Designing a minibinder for a TonB-dependent receptor plug domain

A phenylalanine in a loop of the target sits at the middle of this binding site, with a lysine and a serine for neighbours and an open strand edge alongside. The target is the TonB-dependent receptor plug domain-containing protein of Portibacter lacus, possibly just one domain of it, and the binder has 64 residues. Every structure and outcome here is a computed view of the interface, and none has been measured in a laboratory.

Target sequence: MNPEPSVDLVGHLRKFSGVRINGQGRSAQVFIRSQNKGESKVAFFVDGKQMYSFADTYVLVSGTKLEYIEVLKDPGDVAFYGVRGSEGVINIKTR

Starting binder sequence: HPSSSITFRIDLGGPLVKITVRFTTPKGTRELEVFLAESDVTAELFELLEEEAEALMAELEAAQ

Folding the sequences together gives this model.
Amino acid sequence: MNPEPSVDLVGHLRKFSGVRINGQGRSAQVFIRSQNKGESKVAFFVDGKQMYSFADTYVLVSGTKLEYIEVLKDPGDVAFYGVRGSEGVINIKTR
Amino acid sequence: HPSSSITFRIDLGGPLVKITVRFTTPKGTRELEVFLAESDVTAELFELLEEEAEALMAELEAAQ
């Protein structure tokens, strides 16, 4: 059966190369660049504000329309966001 | 050499989806952009765009 015409945040993120997701909905776990070795910690930003968790991010985004999603994997980009120790950044802009 | 940078962005605000792959090497920064209907956005497409970007990065690095 074909999917619904709208795609939730997990559906969008699953398409990015290097992004792996366990689970679904607000309970999903999102990983970047660690599919071969171990767990990674991903930092989420929505409209410039760092989110406490993926669950908070998922819920917030579900009530908005998305402008864009960026996935940043490099240490320099991660450091720019001030989130040392994170394996990557997912930056979301709503409209 | 894994130090090169690749950033993926999907823009959802317009009538078509825009996917941007930006890659940076010591030789410079390049972008690939595609416009498509949301129904055509797939994980396979992202993998193909990443492969293309990596090939271009390798060619750019090898141009010396």
């Amino acid at each position: 059966m074909n999917p619904e015409p709208s795609v939730d945040l997990v559906g969008h993120l699953r398409k990015f190369s290097g992004v792996r997701i366990n689970g679904q909905g607000r309970s999903a776990q999102v990983f970047i660049r660690s599919q071969n070795k171990g767990e990674s910690k991903v930092a989420f930003f929505v409209d410039g504000k760092q989110m406490y968790s993926f669950a908070d991010t998922y819920v917030l985004v579900s009530g908005t329309k998305l402008e864009y999603i960026e996935v940043l994997k490099d240490p320099g980009d991660v450091a720019f966001y001030g989130v040392r120790g994170s394996e990557g950044v997912i930056n979301i802009k709503t409209r | 050499h894994p130090s090169s940078s690749i950033t993926f962005r999907i823009d959802l605000g317009g009538p078509l989806v825009k996917i941007t792959v930006r890659f940076t090497t010591p030789k410079g920064t390049r972008e690939l952009e595609v416009f498509l209907a949301e129904s055509d956005v797939t994980a396979e497409l992202f993998e193909l765009l990443e492969e293309e970007a990596e090939a271009l990065m390798a060619e750019l690095e090898a141009a010396q």

In the starting model, the binder's first strand pairs with the target's strand edge. Backbone hydrogen bonds join binder Phe8 to target Val71, binder Ile10 to target Ile69, and binder Leu12 and Gly13 to target Glu67. Binder Phe8 and Ile10 lean against that central phenylalanine, target Phe16, while the binder's first helix approaches target Lys15, Phe16 and Ser17. All mutations are in the binder, and each design is made from and compared with the current lead, initially the starting sequence.

What happens with Phe46Trp, in the binder's first helix? The modelled interaction gets weaker. Phenylalanine lies against target Lys15, Phe16 and Ser17. Tryptophan keeps Lys15 and Phe16 and adds a hydrogen bond to the Lys15 backbone, but leaves Ser17, and binder Ala43 loses touch with Lys15. The larger ring may nudge the helix out of place, at a cost the new bond does not repay.

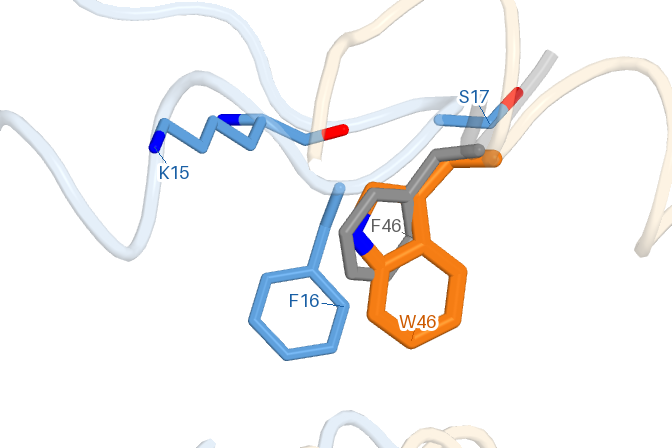
Phe46Trp beside target Lys15, Phe16 and Ser17, with the old side chain gray, the new one orange and target residues blue. Here and below, any dashes link polar atoms that lie close in one sampled model; the text goes by what most predictions agree on, which may be fewer bonds.

How does Ser4Arg/Thr7Ile, near the binder's N-terminus, fare? It is a better predicted binder and becomes the current lead. Position 4 only grazes target Asp74, before and after. Threonine 7 hardly reaches the target, whereas isoleucine settles against target Glu70, Leu72 and Asp77. Binder Ser5 also trades its contact with target Asp74 for a hydrogen bond to Asp77. Isoleucine suits a strand and offers Leu72 a nonpolar partner, so it is the likelier contributor, but the two mutations are not tested separately.

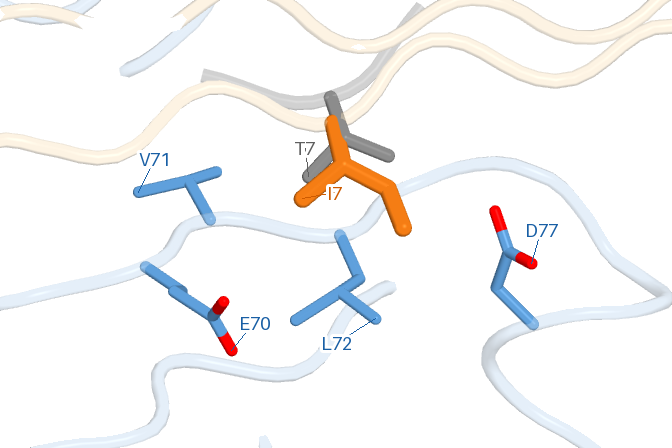
Thr7Ile with target Glu70, Val71, Leu72 and Asp77.

What about Ser5Asn/Phe46Val, which alters both strand and helix? This design is predicted to bind far worse. Asparagine only brushes target Asp74 and Asp77, without serine's hydrogen bond, and valine touches target Lys15 but no longer Phe16. Backbone hydrogen bonds from binder Ile6 to target Asp74 and from binder Val41 to target Lys15 also vanish. Both regions seem to loosen, and either mutation could be responsible.

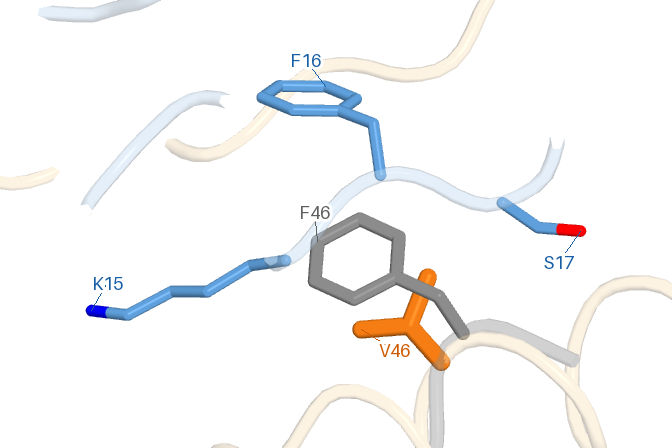
Phe46Val next to target Lys15, Phe16 and Ser17.

What does Arg9His do in the first strand? It is predicted to be harmless, with no real gain, so the current lead stays. Arginine lies along target Tyr68 and Glu70 and forms a salt bridge with the glutamate. Histidine touches the same residues and substitutes a hydrogen bond. Other contacts shuffle: binder Glu38 gains a backbone hydrogen bond to target Lys15, while binder Ser5 loses its bond to Asp77. A full positive charge is apparently not essential here.

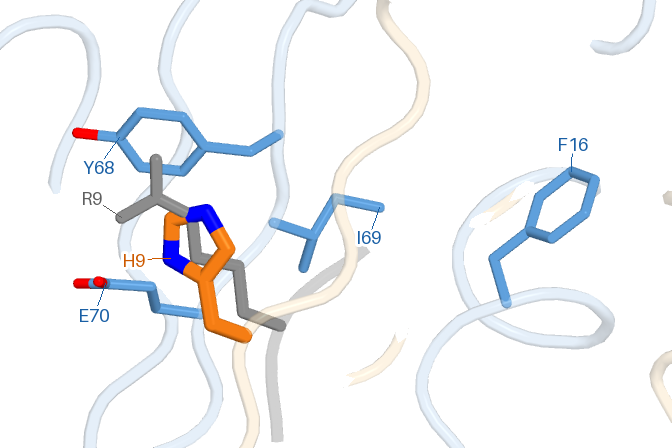
Arg9His among target Phe16, Tyr68, Ile69 and Glu70.

And Asp11Thr, further along that strand? Predicted binding is about the same, and the mutation is not carried forward. Aspartate rests on target Tyr68, while threonine only skims Tyr68 and Glu67. The hydrogen bond between the binder's Gly13 backbone and target Arg95 goes too. Neither contact seems indispensable.

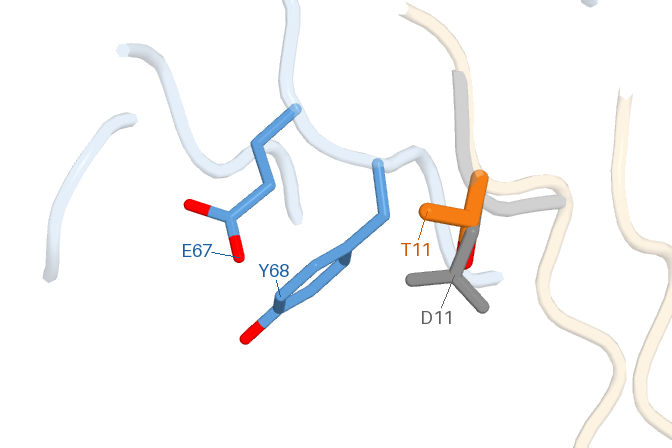
Asp11Thr near target Glu67 and Tyr68.

How does the helix respond to Phe46Ile? The mutation is predicted to be very harmful. Like valine, isoleucine keeps target Lys15 and loses Phe16, and again binder Val41 gives up its backbone hydrogen bond to Lys15. With only one mutation, the effect belongs to position 46. A short, branched side chain probably cannot stand in for a flat ring that reaches the target's own ring, however hydrophobic it is.

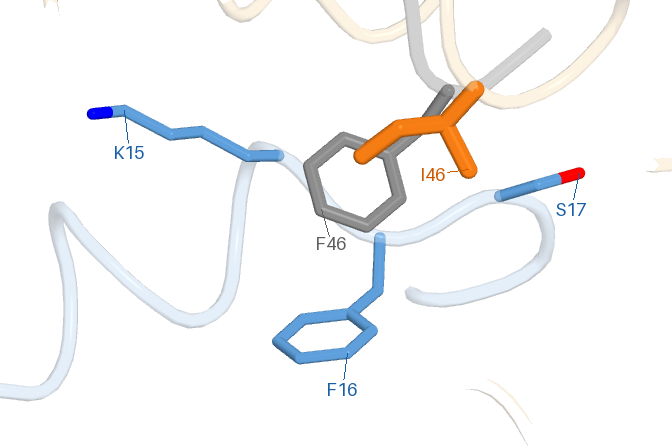
Phe46Ile facing target Lys15, Phe16 and Ser17.

What follows from Gly13Ile/Thr42Tyr, in two binder loops? The result is a far poorer predicted binder, with no dependable placement on the target. In the current lead, the Gly13 backbone bonds to target Glu67 and Arg95, and Thr42 lies just within reach of target Lys15. Isoleucine may crowd the end of the strand pairing, or tyrosine may disturb the other loop, but there are no trustworthy new contacts to decide between them.

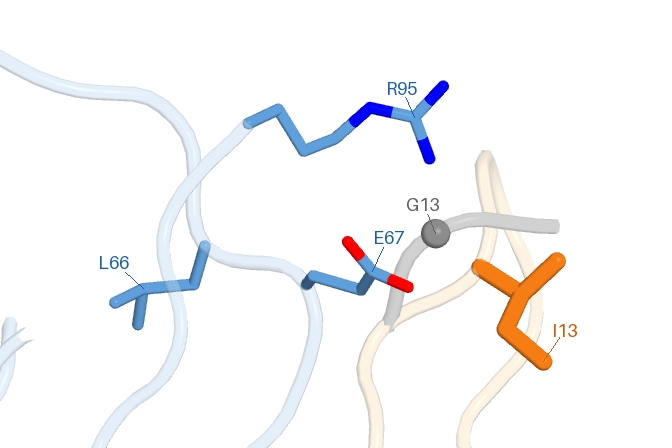
Gly13Ile laid onto the earlier design's pose, with target Leu66, Glu67 and Arg95.

Where does Ile7Lys, in the first strand, take us? It is expected to reduce affinity. Lysine still touches target Glu70 and Leu72, but loses isoleucine's contact with Asp77, and binder Ser5 loses its hydrogen bond there. A positive charge looks attractive between two acidic residues, yet no salt bridge appears. This patch seems to prefer a compact nonpolar side chain.

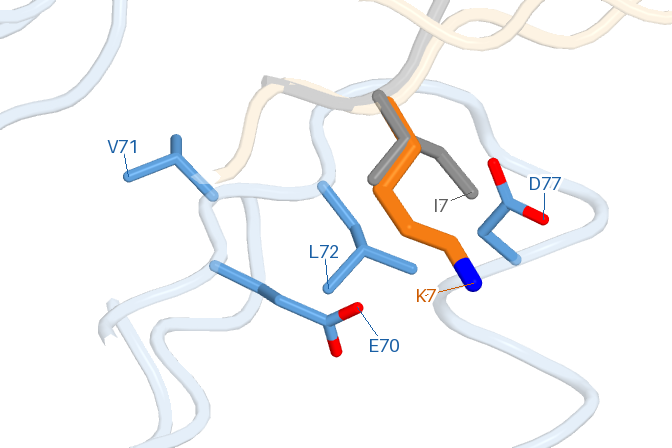
Ile7Lys alongside target Glu70, Val71, Leu72 and Asp77.

What if the strand carries Ile6Asn/Arg9Ile? The modelled interaction gets much weaker, and the binder's position becomes uncertain. Ile6 had made a backbone hydrogen bond to target Asp74, and Arg9 the salt bridge to target Glu70. Asparagine favors strands less than isoleucine does, and isoleucine offers a glutamate no polar partner. Either could matter, and this design cannot separate them.

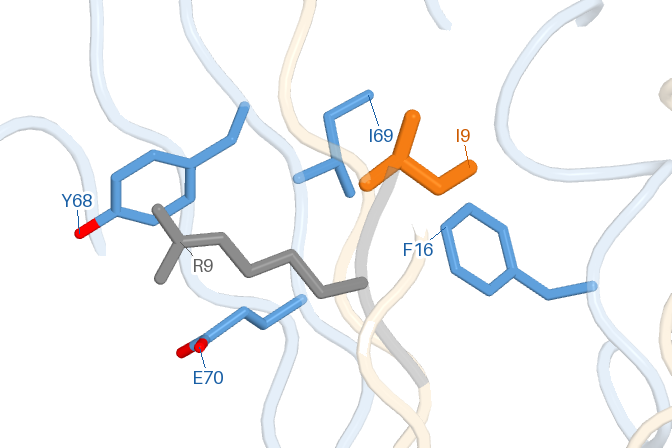
Arg9Ile superimposed on the earlier design's pose, with target Phe16, Tyr68, Ile69 and Glu70.

What do we get from Arg9Asn/Phe46Tyr? The pair is expected to reduce affinity sharply. Asparagine stays against target Tyr68 and Glu70, replacing the salt bridge with a hydrogen bond, much as histidine does. Tyrosine keeps phenylalanine's contacts with target Lys15 and Phe16. The contacts do not explain so large a drop, and they warn us that a hydrogen bond at position 9 and a ring at position 46 are no guarantee.

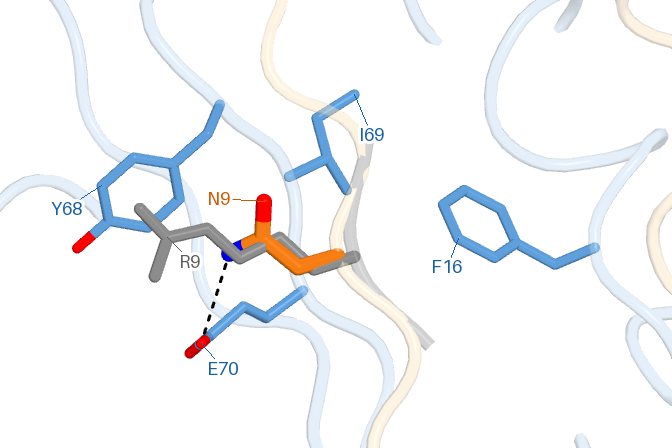
Arg9Asn shown with target Phe16, Tyr68, Ile69 and Glu70.

How about Arg9Lys/Glu38Lys, in the strand and a loop? It is predicted to bind worse. Lys9 still lies against target Tyr68 and Glu70, but makes no salt bridge despite its charge. Glu38 had lightly touched target Ser6, Val7, His12 and Lys15, whereas Lys38 finds no lasting partner, and binder Val41 no longer nestles against Lys15. The missing bridge could be the cause, as could a new positive charge near the target's lysine.

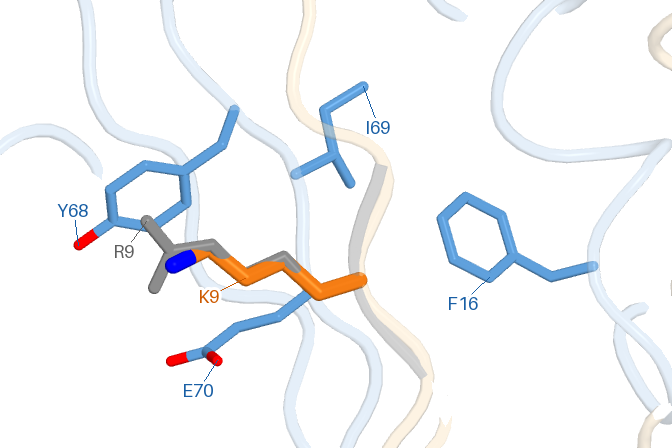
Arg9Lys in the company of target Phe16, Tyr68, Ile69 and Glu70.

What is the effect of Ser5Glu, at the start of the strand? This mutation is predicted to be harmful. Serine hydrogen-bonds to target Asp77, while glutamate presses its negative charge close to the same aspartate. Repulsion is a likelier explanation than the lost bond alone, since Arg9His loses that bond with no net penalty.

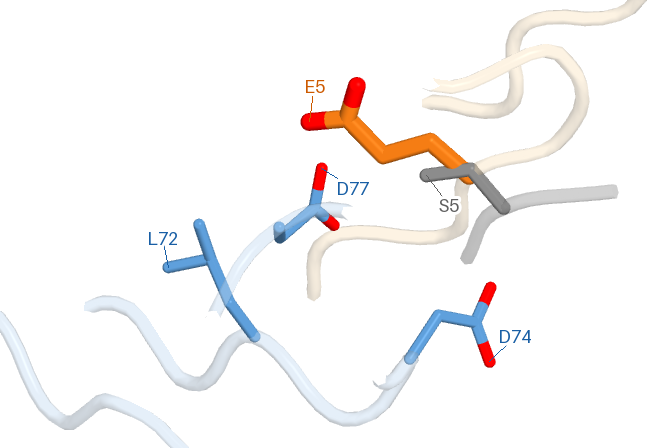
Ser5Glu near target Leu72, Asp74 and Asp77.

What does Arg9Tyr bring by itself? The design is a much poorer predicted binder, and no reliable complex emerges. Arginine's contact with target Tyr68 and its bridge to Glu70 therefore have no clear replacement. Since histidine is tolerated, lost charge cannot be the whole story. The longer, rigid tyrosine may be unable to fit while aiming its hydroxyl at the glutamate.

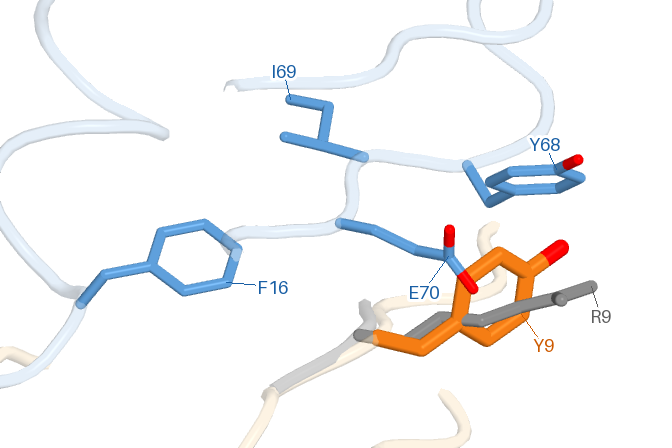
Arg9Tyr placed on the earlier design's pose, with target Phe16, Tyr68, Ile69 and Glu70.

Where does Gly13Ala/Glu47Tyr, in a loop and the helix, come out? Expected affinity is essentially unchanged, so the current lead stands. Alanine preserves the backbone hydrogen bond to target Glu67 and touches Glu67 and Arg95, while the backbone bond to Arg95 passes to binder Leu12. Glu47 had only grazed target Ser17, and tyrosine makes no persistent contact. There appears to be room for a methyl group at position 13, and little at stake at position 47.

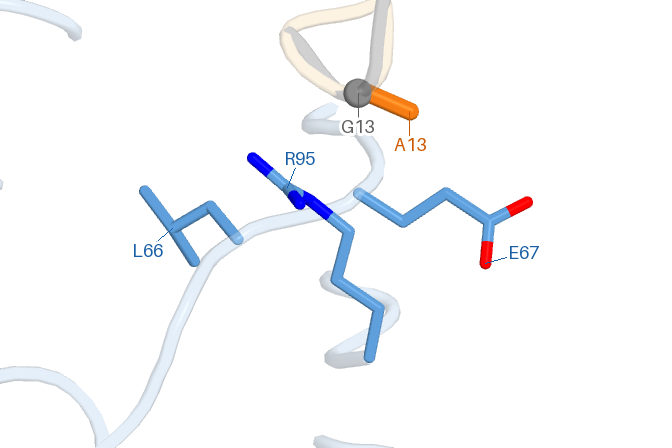
Gly13Ala beside target Leu66, Glu67 and Arg95.

What happens with Arg9Tyr/Ala43Gly? Binding is predicted to be far worse, with no convincing arrangement of the two proteins. Along with arginine, this design removes the alanine methyl that rested on target Lys15, and glycine tends to weaken helices. But Arg9Tyr alone already produces such a drop, so we learn little about position 43.

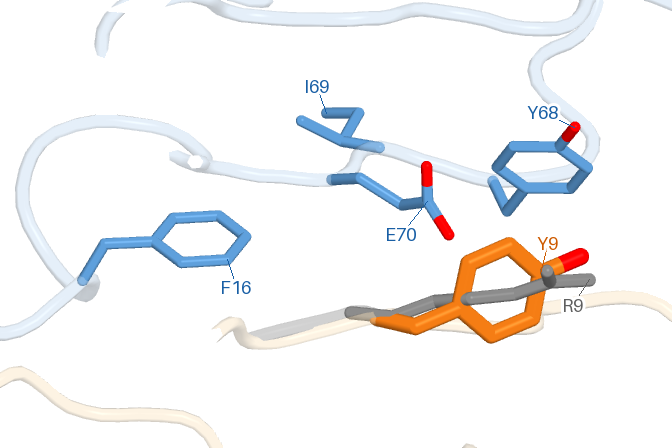
Arg9Tyr overlaid on the earlier design's pose, near target Phe16, Tyr68, Ile69 and Glu70.

How does Asp11Leu fare in the strand? The modelled interaction weakens. Leucine rests on target Tyr68 just as aspartate does, and binder Pro2 gains a contact with target Gly76. Binder Ile10 loses its side-chain contact with target Ile69, and binder Gly13 its bond to Arg95. Each of those losses also occurs in a harmless design, so neither explains the result alone. Added hydrophobicity beside Tyr68 seems to buy nothing here.

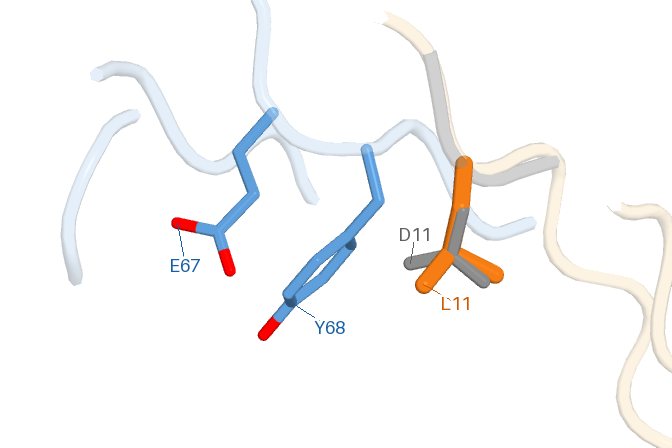
Asp11Leu next to target Glu67 and Tyr68.

And Arg9Ile/Gly13Ser? This combination is predicted to be strongly harmful. Isoleucine touches target Tyr68 and Glu70 but can form neither a salt bridge nor a side-chain hydrogen bond. Serine keeps the backbone bond to target Glu67, and the bond to Arg95 moves to binder Leu12, as it does with alanine. Binder Ser5 and Ala43 also let go of target Asp77 and Lys15, respectively. The resemblance of serine to alanine points suspicion at position 9, without proving it.

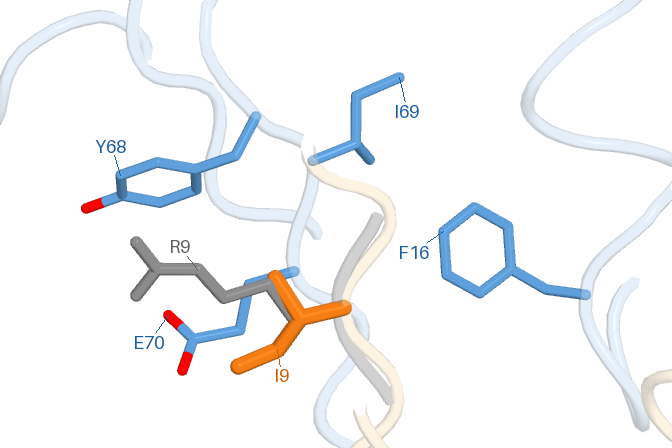
Arg9Ile against target Phe16, Tyr68, Ile69 and Glu70.

What comes of Arg9Ile/Glu50Leu, in strand and helix? It is a far poorer predicted binder, whose docking cannot be trusted. Glu50 had hydrogen-bonded to target Ser17 and formed a salt bridge with Lys73, neither of which a leucine side chain can do, and Arg9's bridge to target Glu70 is removed too. Every design containing Arg9Ile drops steeply, which implicates it, although it always comes with another mutation.

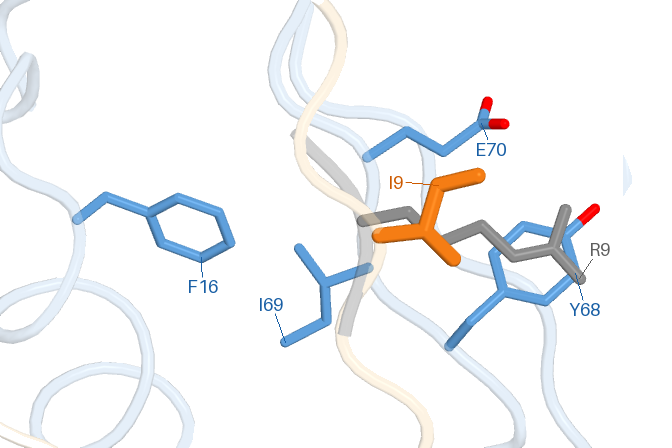
Arg9Ile amid target Phe16, Tyr68, Ile69 and Glu70.

What does Ile10Met do in the first strand? It is expected to enhance affinity, and this design becomes the current lead. Isoleucine touches target Phe16 and Ile69. Methionine keeps Phe16 and the backbone hydrogen bond to Ile69, but exchanges the side-chain contact with Ile69 for one with target His12. Binder Leu12 also gains a backbone hydrogen bond to target Arg95. The longer, flexible side chain plausibly fits better between the two target rings.

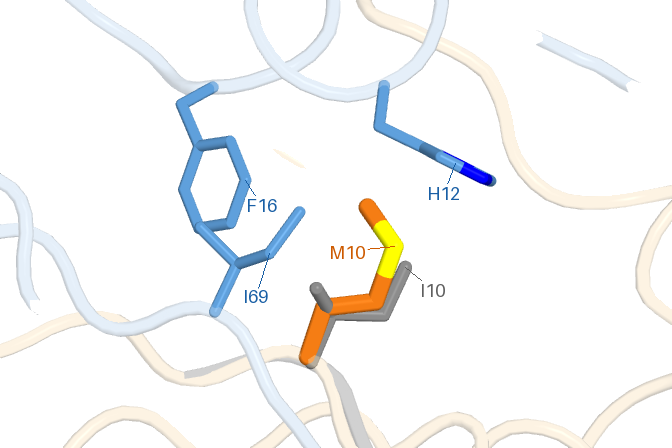
Ile10Met with target His12, Phe16 and Ile69.

The best design overall thus carries Ser4Arg/Thr7Ile/Ile10Met. It is predicted to bind far better than the starting design, and its interface is modelled with confidence.

Final binder sequence: HPSRSIIFRMDLGGPLVKITVRFTTPKGTRELEVFLAESDVTAELFELLEEEAEALMAELEAAQ

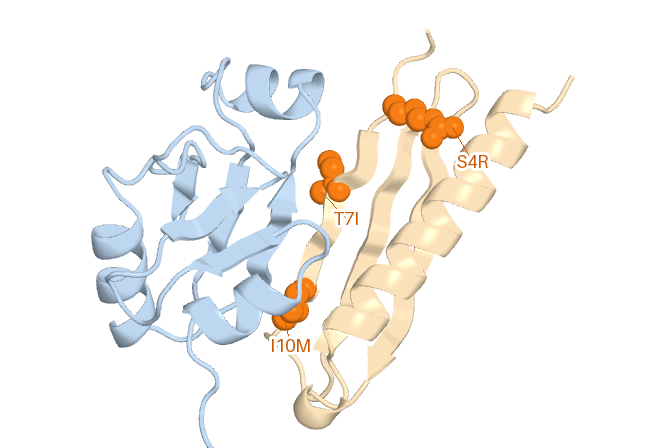
The whole final complex, with the target pale blue, the binder pale orange and the side chains that differ from the start as orange spheres.

So what does this target want from a binder? The predictions favor a strand whose backbone pairs with target Glu67, Ile69 and Val71, with nonpolar side chains gathered around target Phe16. In the binder, that means phenylalanine at 8, methionine at 10 reaching target His12, and leucine at 12 against His12 and Leu66. On the strand's other face, they favor isoleucine at 7 over target Leu72, and arginine at 9 bridging to Glu70, with histidine an acceptable substitute. From the helix, they favor phenylalanine at 46 against target Lys15 and Phe16. Binder Val41 and Ala43 beside Lys15, and Glu50 beside Ser17 and Lys73, complete the modelled interface, though their individual worth is untested.

The predictions argue against a negative charge at binder position 5 near target Asp77, lysine at 7, tyrosine and probably isoleucine at 9, leucine at 11, and either tryptophan or a short, branched side chain at 46. At position 13, glycine or alanine is the safer predicted choice.